# Designing a minibinder against CJA_1978

An arginine stood out in the binding site of CJA_1978, a UPF0178 protein from Cellvibrio japonicus. It projected from a helix, between a polar loop and a hydrophobic stretch rich in methionine. All structures and effects described here were predicted, and none came from measurement.

Target sequence: MPIWVDADACPKPVKEILFRAAHQRQILLTLVANQYIAVPASPFIKSLQVSSGFDVADNHIVASLVAGDLVITADIPLAADAIAKGAAVINPRGQEYTKDSIGARLNMRDFMETMRSSGVVMQDGPPPFSQQDRQSFANALDRWIARQRKI

Starting binder, 92 residues: SEEEEREEREAEARELLAEEIEAFGEALDGLAKMTKPGTKAAKLLKEVQKEFKKFVKKNKKAENEKELKEAFDMGAEVRALGLQLLKEVRAQ

Modelled complex:
Amino acid sequence: MPIWVDADACPKPVKEILFRAAHQRQILLTLVANQYIAVPASPFIKSLQVSSGFDVADNHIVASLVAGDLVITADIPLAADAIAKGAAVINPRGQEYTKDSIGARLNMRDFMETMRSSGVVMQDGPPPFSQQDRQSFANALDRWIARQRKI
Amino acid sequence: SEEEEREEREAEARELLAEEIEAFGEALDGLAKMTKPGTKAAKLLKEVQKEFKKFVKKNKKAENEKELKEAFDMGAEVRALGLQLLKEVRAQ
Repeated sequence: MPIWVDADACPKPVKEILFRAAHQRQILLTLVANQYIAVPASPFIKSLQVSSGFDVADNHIVASLVAGDLVITADIPLAADAIAKGAAVINPRGQEYTKDSIGARLNMRDFMETMRSSGVVMQDGPPPFSQQDRQSFANALDRWIARQRKI
Repeated sequence: SEEEEREEREAEARELLAEEIEAFGEALDGLAKMTKPGTKAAKLLKEVQKEFKKFVKKNKKAENEKELKEAFDMGAEVRALGLQLLKEVRAQ
């Protein structure tokens, strides 16, 4: 069961957790980005540099994944596409996106884009990546790995 | 297990509803600042604020998947009213 990473915005601590898990648990891990990402030497870990462009990395991940794969991303449209193909999605802060909730997440994102483009709200950046976020991600990844091994 | 899967779905639903409430609250505050007194927008603003309070209360009281789904449906209704209010604010 491969893991695909939308690596263009992936925090360094999340990549480090993924590298350890892929090596220790012998799970194929592919980081996809429009820039070079250095990865440890491992038969299980690779990076794929794709051309720059609108959604090129996302499209590659969706085209390449199969049901049962895991995608690491905070991008809601990519998550929705991955879930539609039967993949699991965990964001870098440890939230697992599901088929039952992804539609509501898309609707809320569209609503807020309308409010931002209309000047109703200001976009502050996301909160800093915290120690709790790191632990939450590690826990979510461990739960996903455990589910695969029961099959 | 089936119970563990249900608990995970409910936990995700509660996180998402909390995020929706916070985001809509921010949008409603912005819309309120743009609304002029004595307009059709001002009347609609009061209605949207009332419905938002009902949504927050529904979320707080939700105890199972059915009630969480009802809270999501109410959130969608509140967002539709928010878009209507934006339209009225633009027209005032």

The binder met the target with helices 1 and 3. Its Glu12 and Glu19 formed salt bridges with that arginine, Arg105, while both helices covered the target's hydrophobic stretch from Met108 to Val121. Each step made replacements in the incumbent, the best binder so far, and was compared with it.

1. E8I+E12D was predicted to strengthen binding greatly. On helix 1, Glu8 had only grazed target Arg147, whereas Ile8 lay against both Arg147 and Glu96, whose aliphatic stems can accommodate a hydrophobic neighbour. The shorter Asp12 kept the salt bridge to target Arg105 and the hydrogen bonds to Thr98 and Ser101, adding contact with Tyr97 and a backbone hydrogen bond to Arg105. A closer fit to the polar loop was plausible, although neither replacement was tested alone. Both were carried forward.

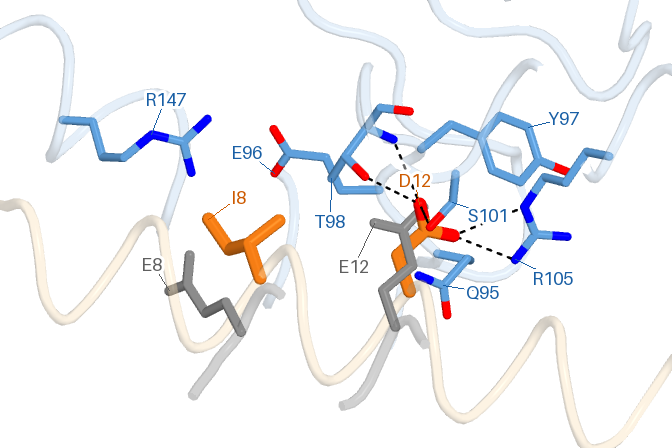
E12D and E8I, with old side chains in gray and new ones in orange, beside target residues in blue, including Glu96, Thr98, Arg105 and Arg147. Only one of the repeated predictions is pictured each time, with dashes for its possible hydrogen bonds; a bond that most other predictions lack is treated as absent in the text.

2. E15H+L16V+E20I+L86Y reduced predicted binding. On helix 1, Leu16 had touched target Ser101, Ala104, Arg105 and Met108, but the smaller valine lost Ala104 and Met108. His15 and Ile20 kept their predecessors' partners, and Tyr86 on helix 3 spread onto target Thr114 and Val120. Thinner packing at position 16 may have contributed, and the extra reach of tyrosine did not rescue the combination. The incumbent stayed.

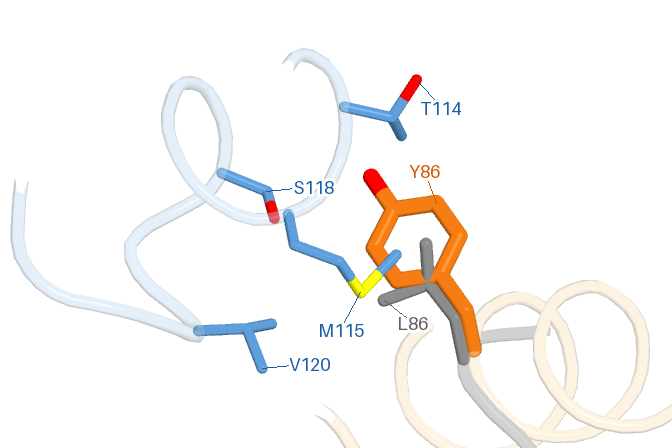
L86Y with target Thr114, Met115, Ser118 and Val120.

3. The predicted effect of I8R+E26M was negative. Arg8 gave up the isoleucine's packing against target Glu96 and Arg147 and brought a positive charge close to Arg143, a likely source of repulsion. Farther along helix 1, Met26 lost the hydrogen bond that Glu26 had made to the backbone of target Gln123. Neither replacement was kept.

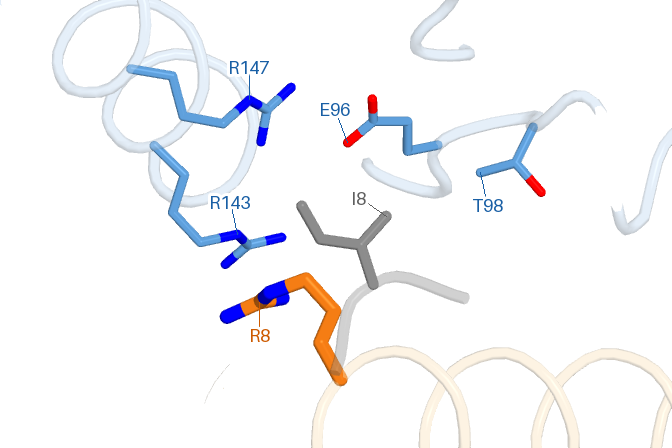
I8R near target Glu96, Thr98, Arg143 and Arg147.

4. A11L+E26D left predicted binding essentially unchanged. Ala11 on helix 1 had scarcely reached target Gln95, and leucine found no lasting partner. Asp26 lost the hydrogen bond to target Gln123 and merely brushed Val121. That bond therefore seemed dispensable, which made Arg8 the likelier cause of the loss in step 3. The incumbent was retained.

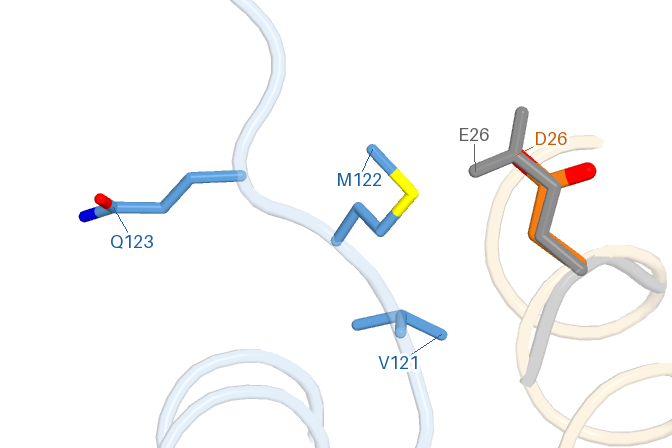
E26D beside target Val121, Met122 and Gln123.

5. E19D+E20D+R79K+L86M was predicted to weaken binding severely. In the incumbent, Glu19 paired with target Arg105, Glu20 rested on Met108, Arg79 lay across Asn107 and Phe111, and Leu86 met Met115 and Ser118. The variant could not be placed reliably on the target, so its contacts were unknown. Every charge was preserved, which suggested that side-chain length or shape mattered somewhere in this set. It was discarded.

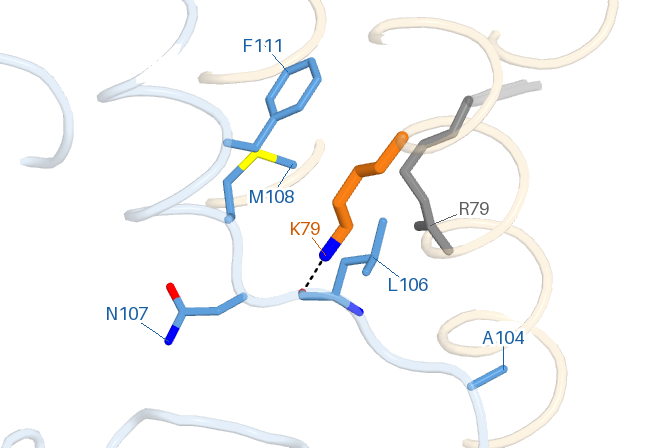
R79K with target residues including Asn107, Met108 and Phe111.

6. E20M improved predicted binding. This helix 1 position touched target Met108 both before and after, and binder Phe24 now reached Met108 too. The likely benefit was chemical: a flexible, nonpolar side chain suits a methionine surface better than a carboxylate, which is costly to withdraw from water. Ile20 in step 2 might have offered something similar, masked by its companions. Met20 joined the incumbent.

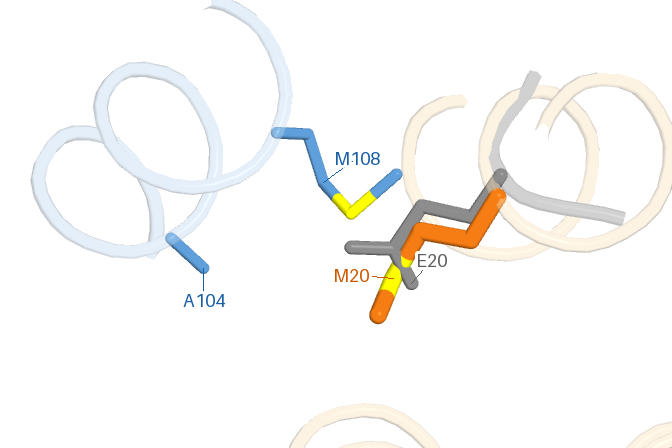
E20M next to target Ala104 and Met108.

7. With E4D+D12H+A13H+R79V, predicted binding was sharply reduced. His12 lost the aspartate's hydrogen bonds to target Thr98 and its salt bridge to Arg105, while His13 made only glancing contacts. Near the start of helix 1, Asp4 no longer reached target Lys150 or Arg147, and on helix 3, Val79 kept target Phe111 but lost Asn107. Dismantling the Asp12 network was a probable cause, though several contacts failed together. Nothing was carried forward.

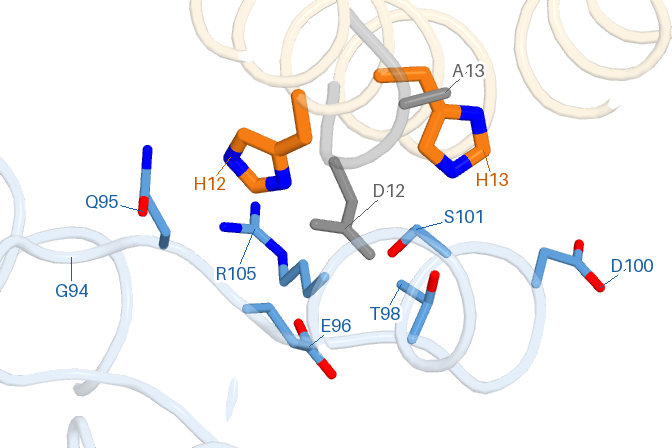
D12H and A13H with target residues including Glu96, Thr98, Ser101 and Arg105.

8. Predicted binding was about the same after E19Q. On helix 1, the salt bridge from Glu19 to target Arg105 became a hydrogen bond from Gln19. A neutral amide of similar length apparently sufficed, perhaps because binder Asp12 still supplied a countercharge. The incumbent kept Glu19.

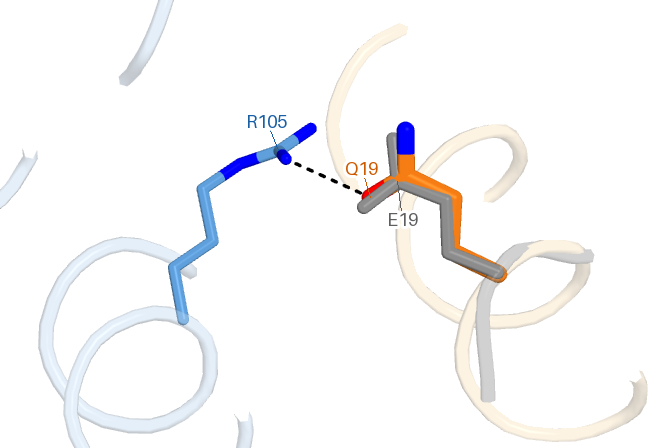
E19Q beside target Arg105.

9. R9H+D12R+A23W+F24W had a strongly negative predicted effect. All four replacements lay on helix 1. His9 lost the salt bridge to target Asp100. Arg12 paired with target Glu96, but forfeited the bonds to Thr98 and Arg105 and approached the like-charged Arg147. The two tryptophans broadened contact over target Met108 and Met112, which apparently could not offset the damage at the polar end. The variant was set aside.

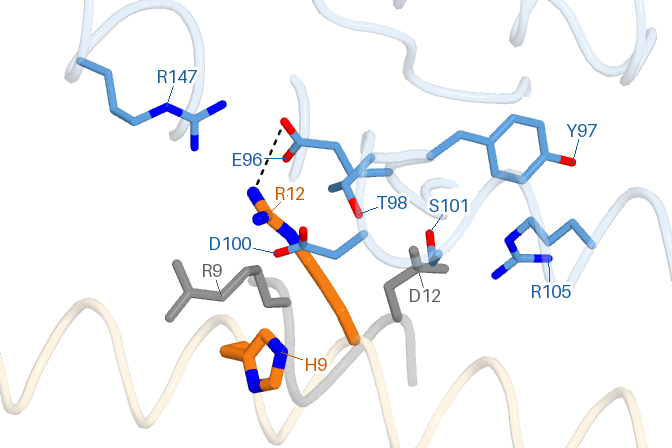
D12R and R9H with target residues including Glu96, Asp100, Arg105 and Arg147.

10. E4D+L16V+F72Y+R90K was predicted to weaken binding. Asp4 kept the salt bridge to target Lys150 but lost packing against Arg147, and Val16 kept target Arg105 but lost Ala104. On helix 3, Tyr72 and Lys90 preserved the contacts with target Ser101 and Ser118, respectively. The shortened side chains on helix 1 were thus the likelier culprits, echoing steps 2 and 7, although neither was isolated. The incumbent stood.

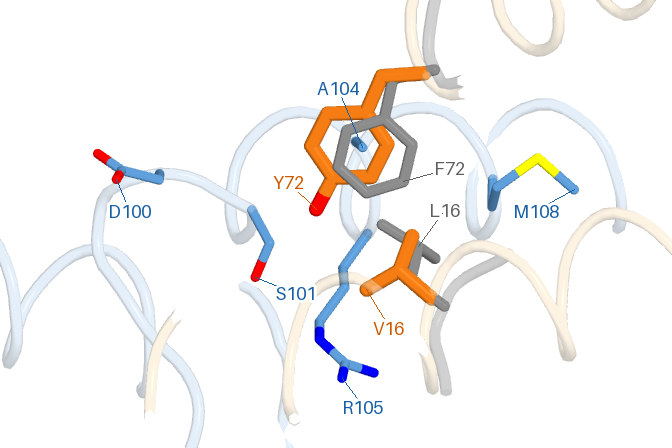
L16V and F72Y with target residues including Ser101, Ala104 and Arg105.

11. For E15S+A27M+F72I+D73E, the predicted effect was positive. Ser15 retained the glutamate's contact with target Gln95 and added hydrogen bonds to Gln95 and Arg105. Met27, also on helix 1, offered more nonpolar surface than alanine to target Phe111 and Met115. On helix 3, Ile72 largely withdrew from target Ser101, position 73 stayed off the interface, and Lys69 gained a salt bridge to target Asp100. Either polar bonds or packing could have accounted for the gain, and all four replacements entered the incumbent.

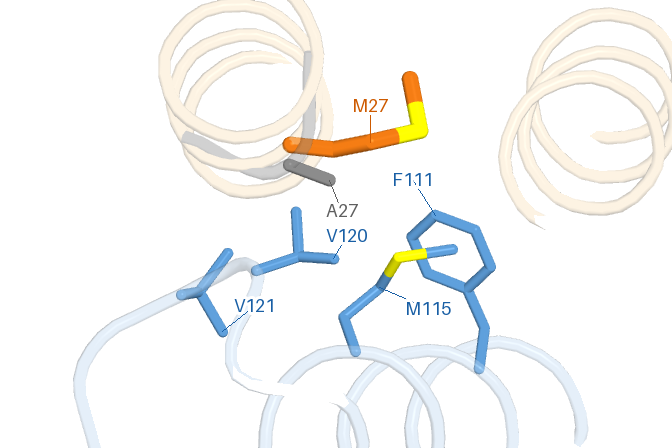
A27M with target Phe111, Met115, Val120 and Val121.

12. E7R made no appreciable difference to predicted binding. Neither glutamate nor arginine at this helix 1 position held a stable contact with the target, which probably explained why even a charge reversal was tolerated. Glu7 remained.

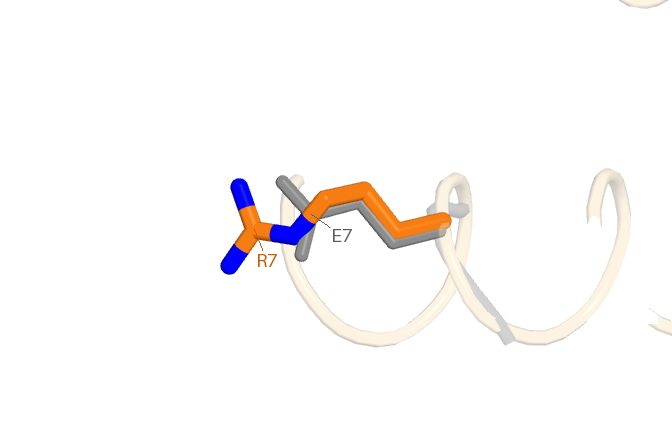
E7R, with no target residue near enough to be drawn.

13. D12A+E19K+E26L+M34F greatly reduced predicted binding. No dependable model of the complex emerged, so only the old contacts could guide interpretation. Asp12 and Glu19 had both paired with target Arg105, and the variant removed one negative charge and reversed the other. That seemed more damaging than changing Glu26 and Met34, which had rested against target Val121 and Val120. The incumbent was kept.

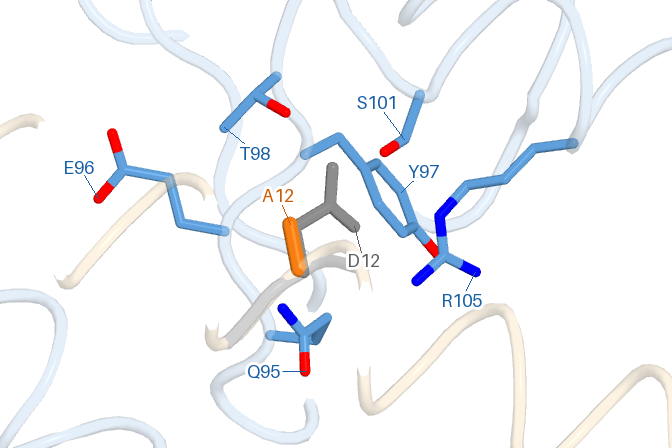
D12A, with the variant laid onto the earlier design's pose, near target residues including Tyr97, Thr98 and Arg105.

14. Predicted binding was reduced by I8Q+A23W+R79M+L86W. Gln8 traded the isoleucine's packing for a hydrogen bond to target Glu96, and Met79 lost target Asn107. Trp23 extended from target Met112 onto Met108, Arg116 and Val121. Trp86 reached target Val120 and hydrogen-bonded to Ser118, while binder Arg90 lost its own bond to that serine. The contacts did not single out a cause, but wider coverage again failed to ensure a gain. None of these was adopted.

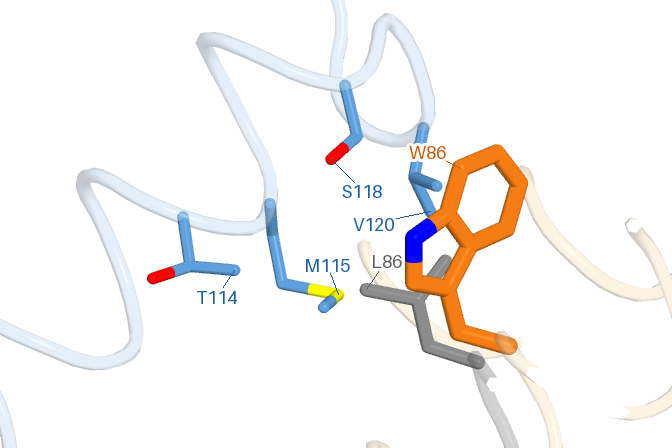
L86W with target Thr114, Met115, Ser118 and Val120.

15. D12Y+L86Y was predicted to weaken binding greatly. Tyr12 lay against the polar loop and hydrogen-bonded to target Arg105, but the salt bridge and the bonds to Thr98 were gone. Binder Arg9 also lost its pairing with target Asp100. Tyr86 kept the leucine's partners and added target Val120. Since L86Y had accompanied a smaller loss in step 2, removal of the compact carboxylate probably did most of the harm. The incumbent stayed.

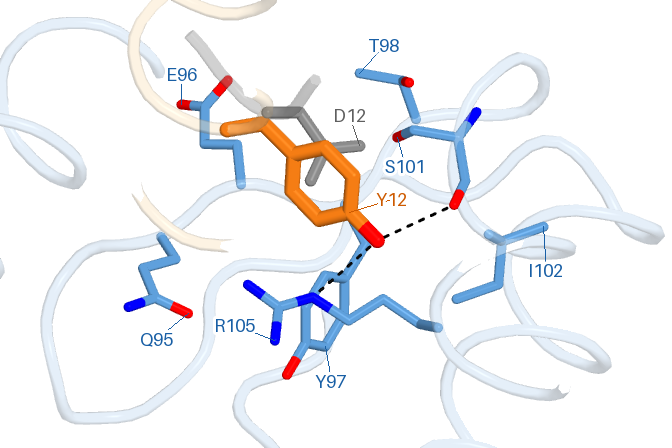
D12Y with target residues including Glu96, Tyr97, Thr98 and Arg105.

16. The predicted effect of M27A+G82L was roughly neutral. Ala27 still touched target Phe111 and Met115 and also met Met122. On helix 3, Leu82 reached target Phe111, where glycine had only skimmed Met115. Either leucine compensated for the lost methionine, or Met27 had contributed little in step 11. The pair was not taken up.

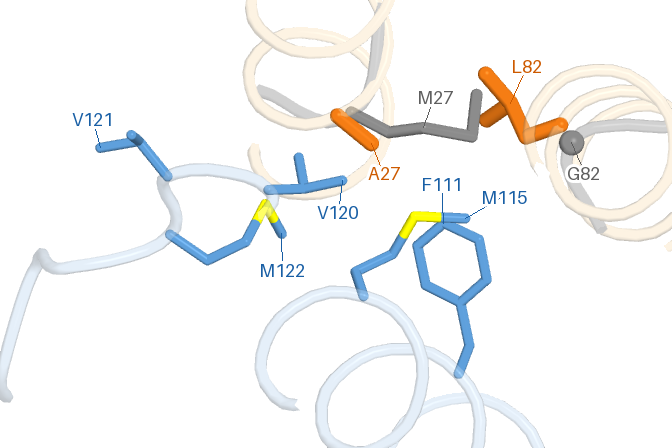
M27A and G82L with target residues including Phe111, Met115 and Met122.

17. E26L left predicted binding effectively unchanged. Leucine rested against target Val121 just as glutamate had, so this position seemed indifferent to charge. The result also suggested that E26L had not driven the loss in step 13. Glu26 was retained.

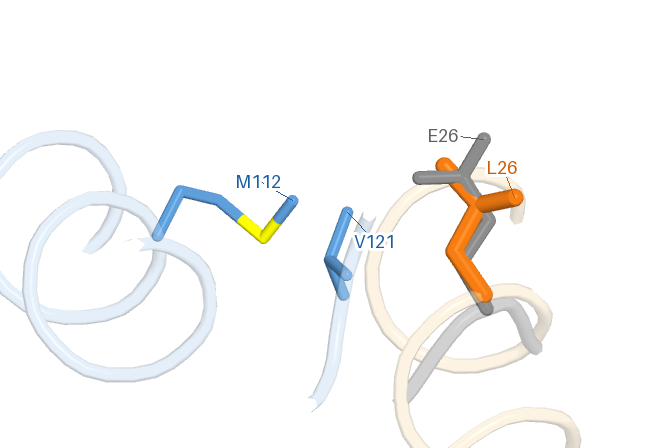
E26L beside target Met112 and Val121.

The best design overall was the incumbent from step 11, carrying E8I+E12D+E15S+E20M+A27M+F72I+D73E. Its predicted binding was greatly improved over the start, and its interface was modelled with confidence.

Final sequence: SEEEEREIREADARSLLAEMIEAFGEMLDGLAKMTKPGTKAAKLLKEVQKEFKKFVKKNKKAENEKELKEAIEMGAEVRALGLQLLKEVRAQ

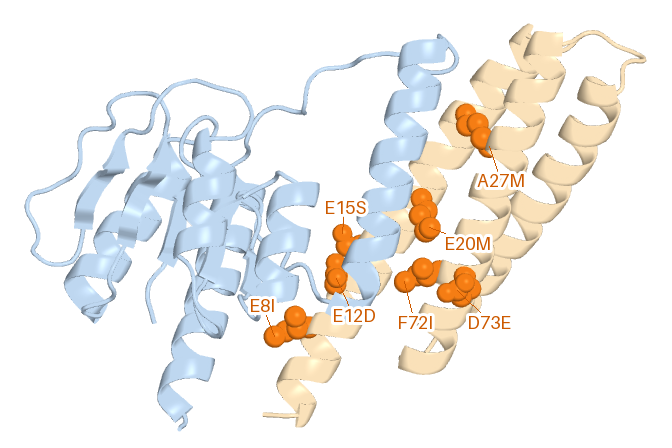
The whole final complex, with the target in pale blue, the binder in pale orange and side chains that differ from the start as orange spheres.

At the polar end of the site, the predictions favored aspartate at binder position 12, linking target Thr98 and Arg105. Every variant that replaced it fared far worse, though always alongside other replacements. Around it, the preferred design had hydrophobic Ile8 against target Glu96 and Arg147, Arg9 paired with Asp100, Glu4 paired with Lys150, and small, polar Ser15 and full-length Leu16 beside Arg105. Position 19 accepted either glutamate or glutamine.

Along the hydrophobic stretch, the predictions favored methionine at position 20 against target Met108, the only gain traced to a single replacement. Binder Phe24, Met27, Leu83 and the long Arg79 covered target Phe111, while Leu86 met Met115 and Ser118. Positions 7, 11 and 26 tolerated change. The combinations to avoid, on these predictions, were those that removed the carboxylate at 12, put a positive charge at 8, shortened 16 or 79, or relied on large aromatic rings at 23, 24 or 86 to make up for contacts lost elsewhere.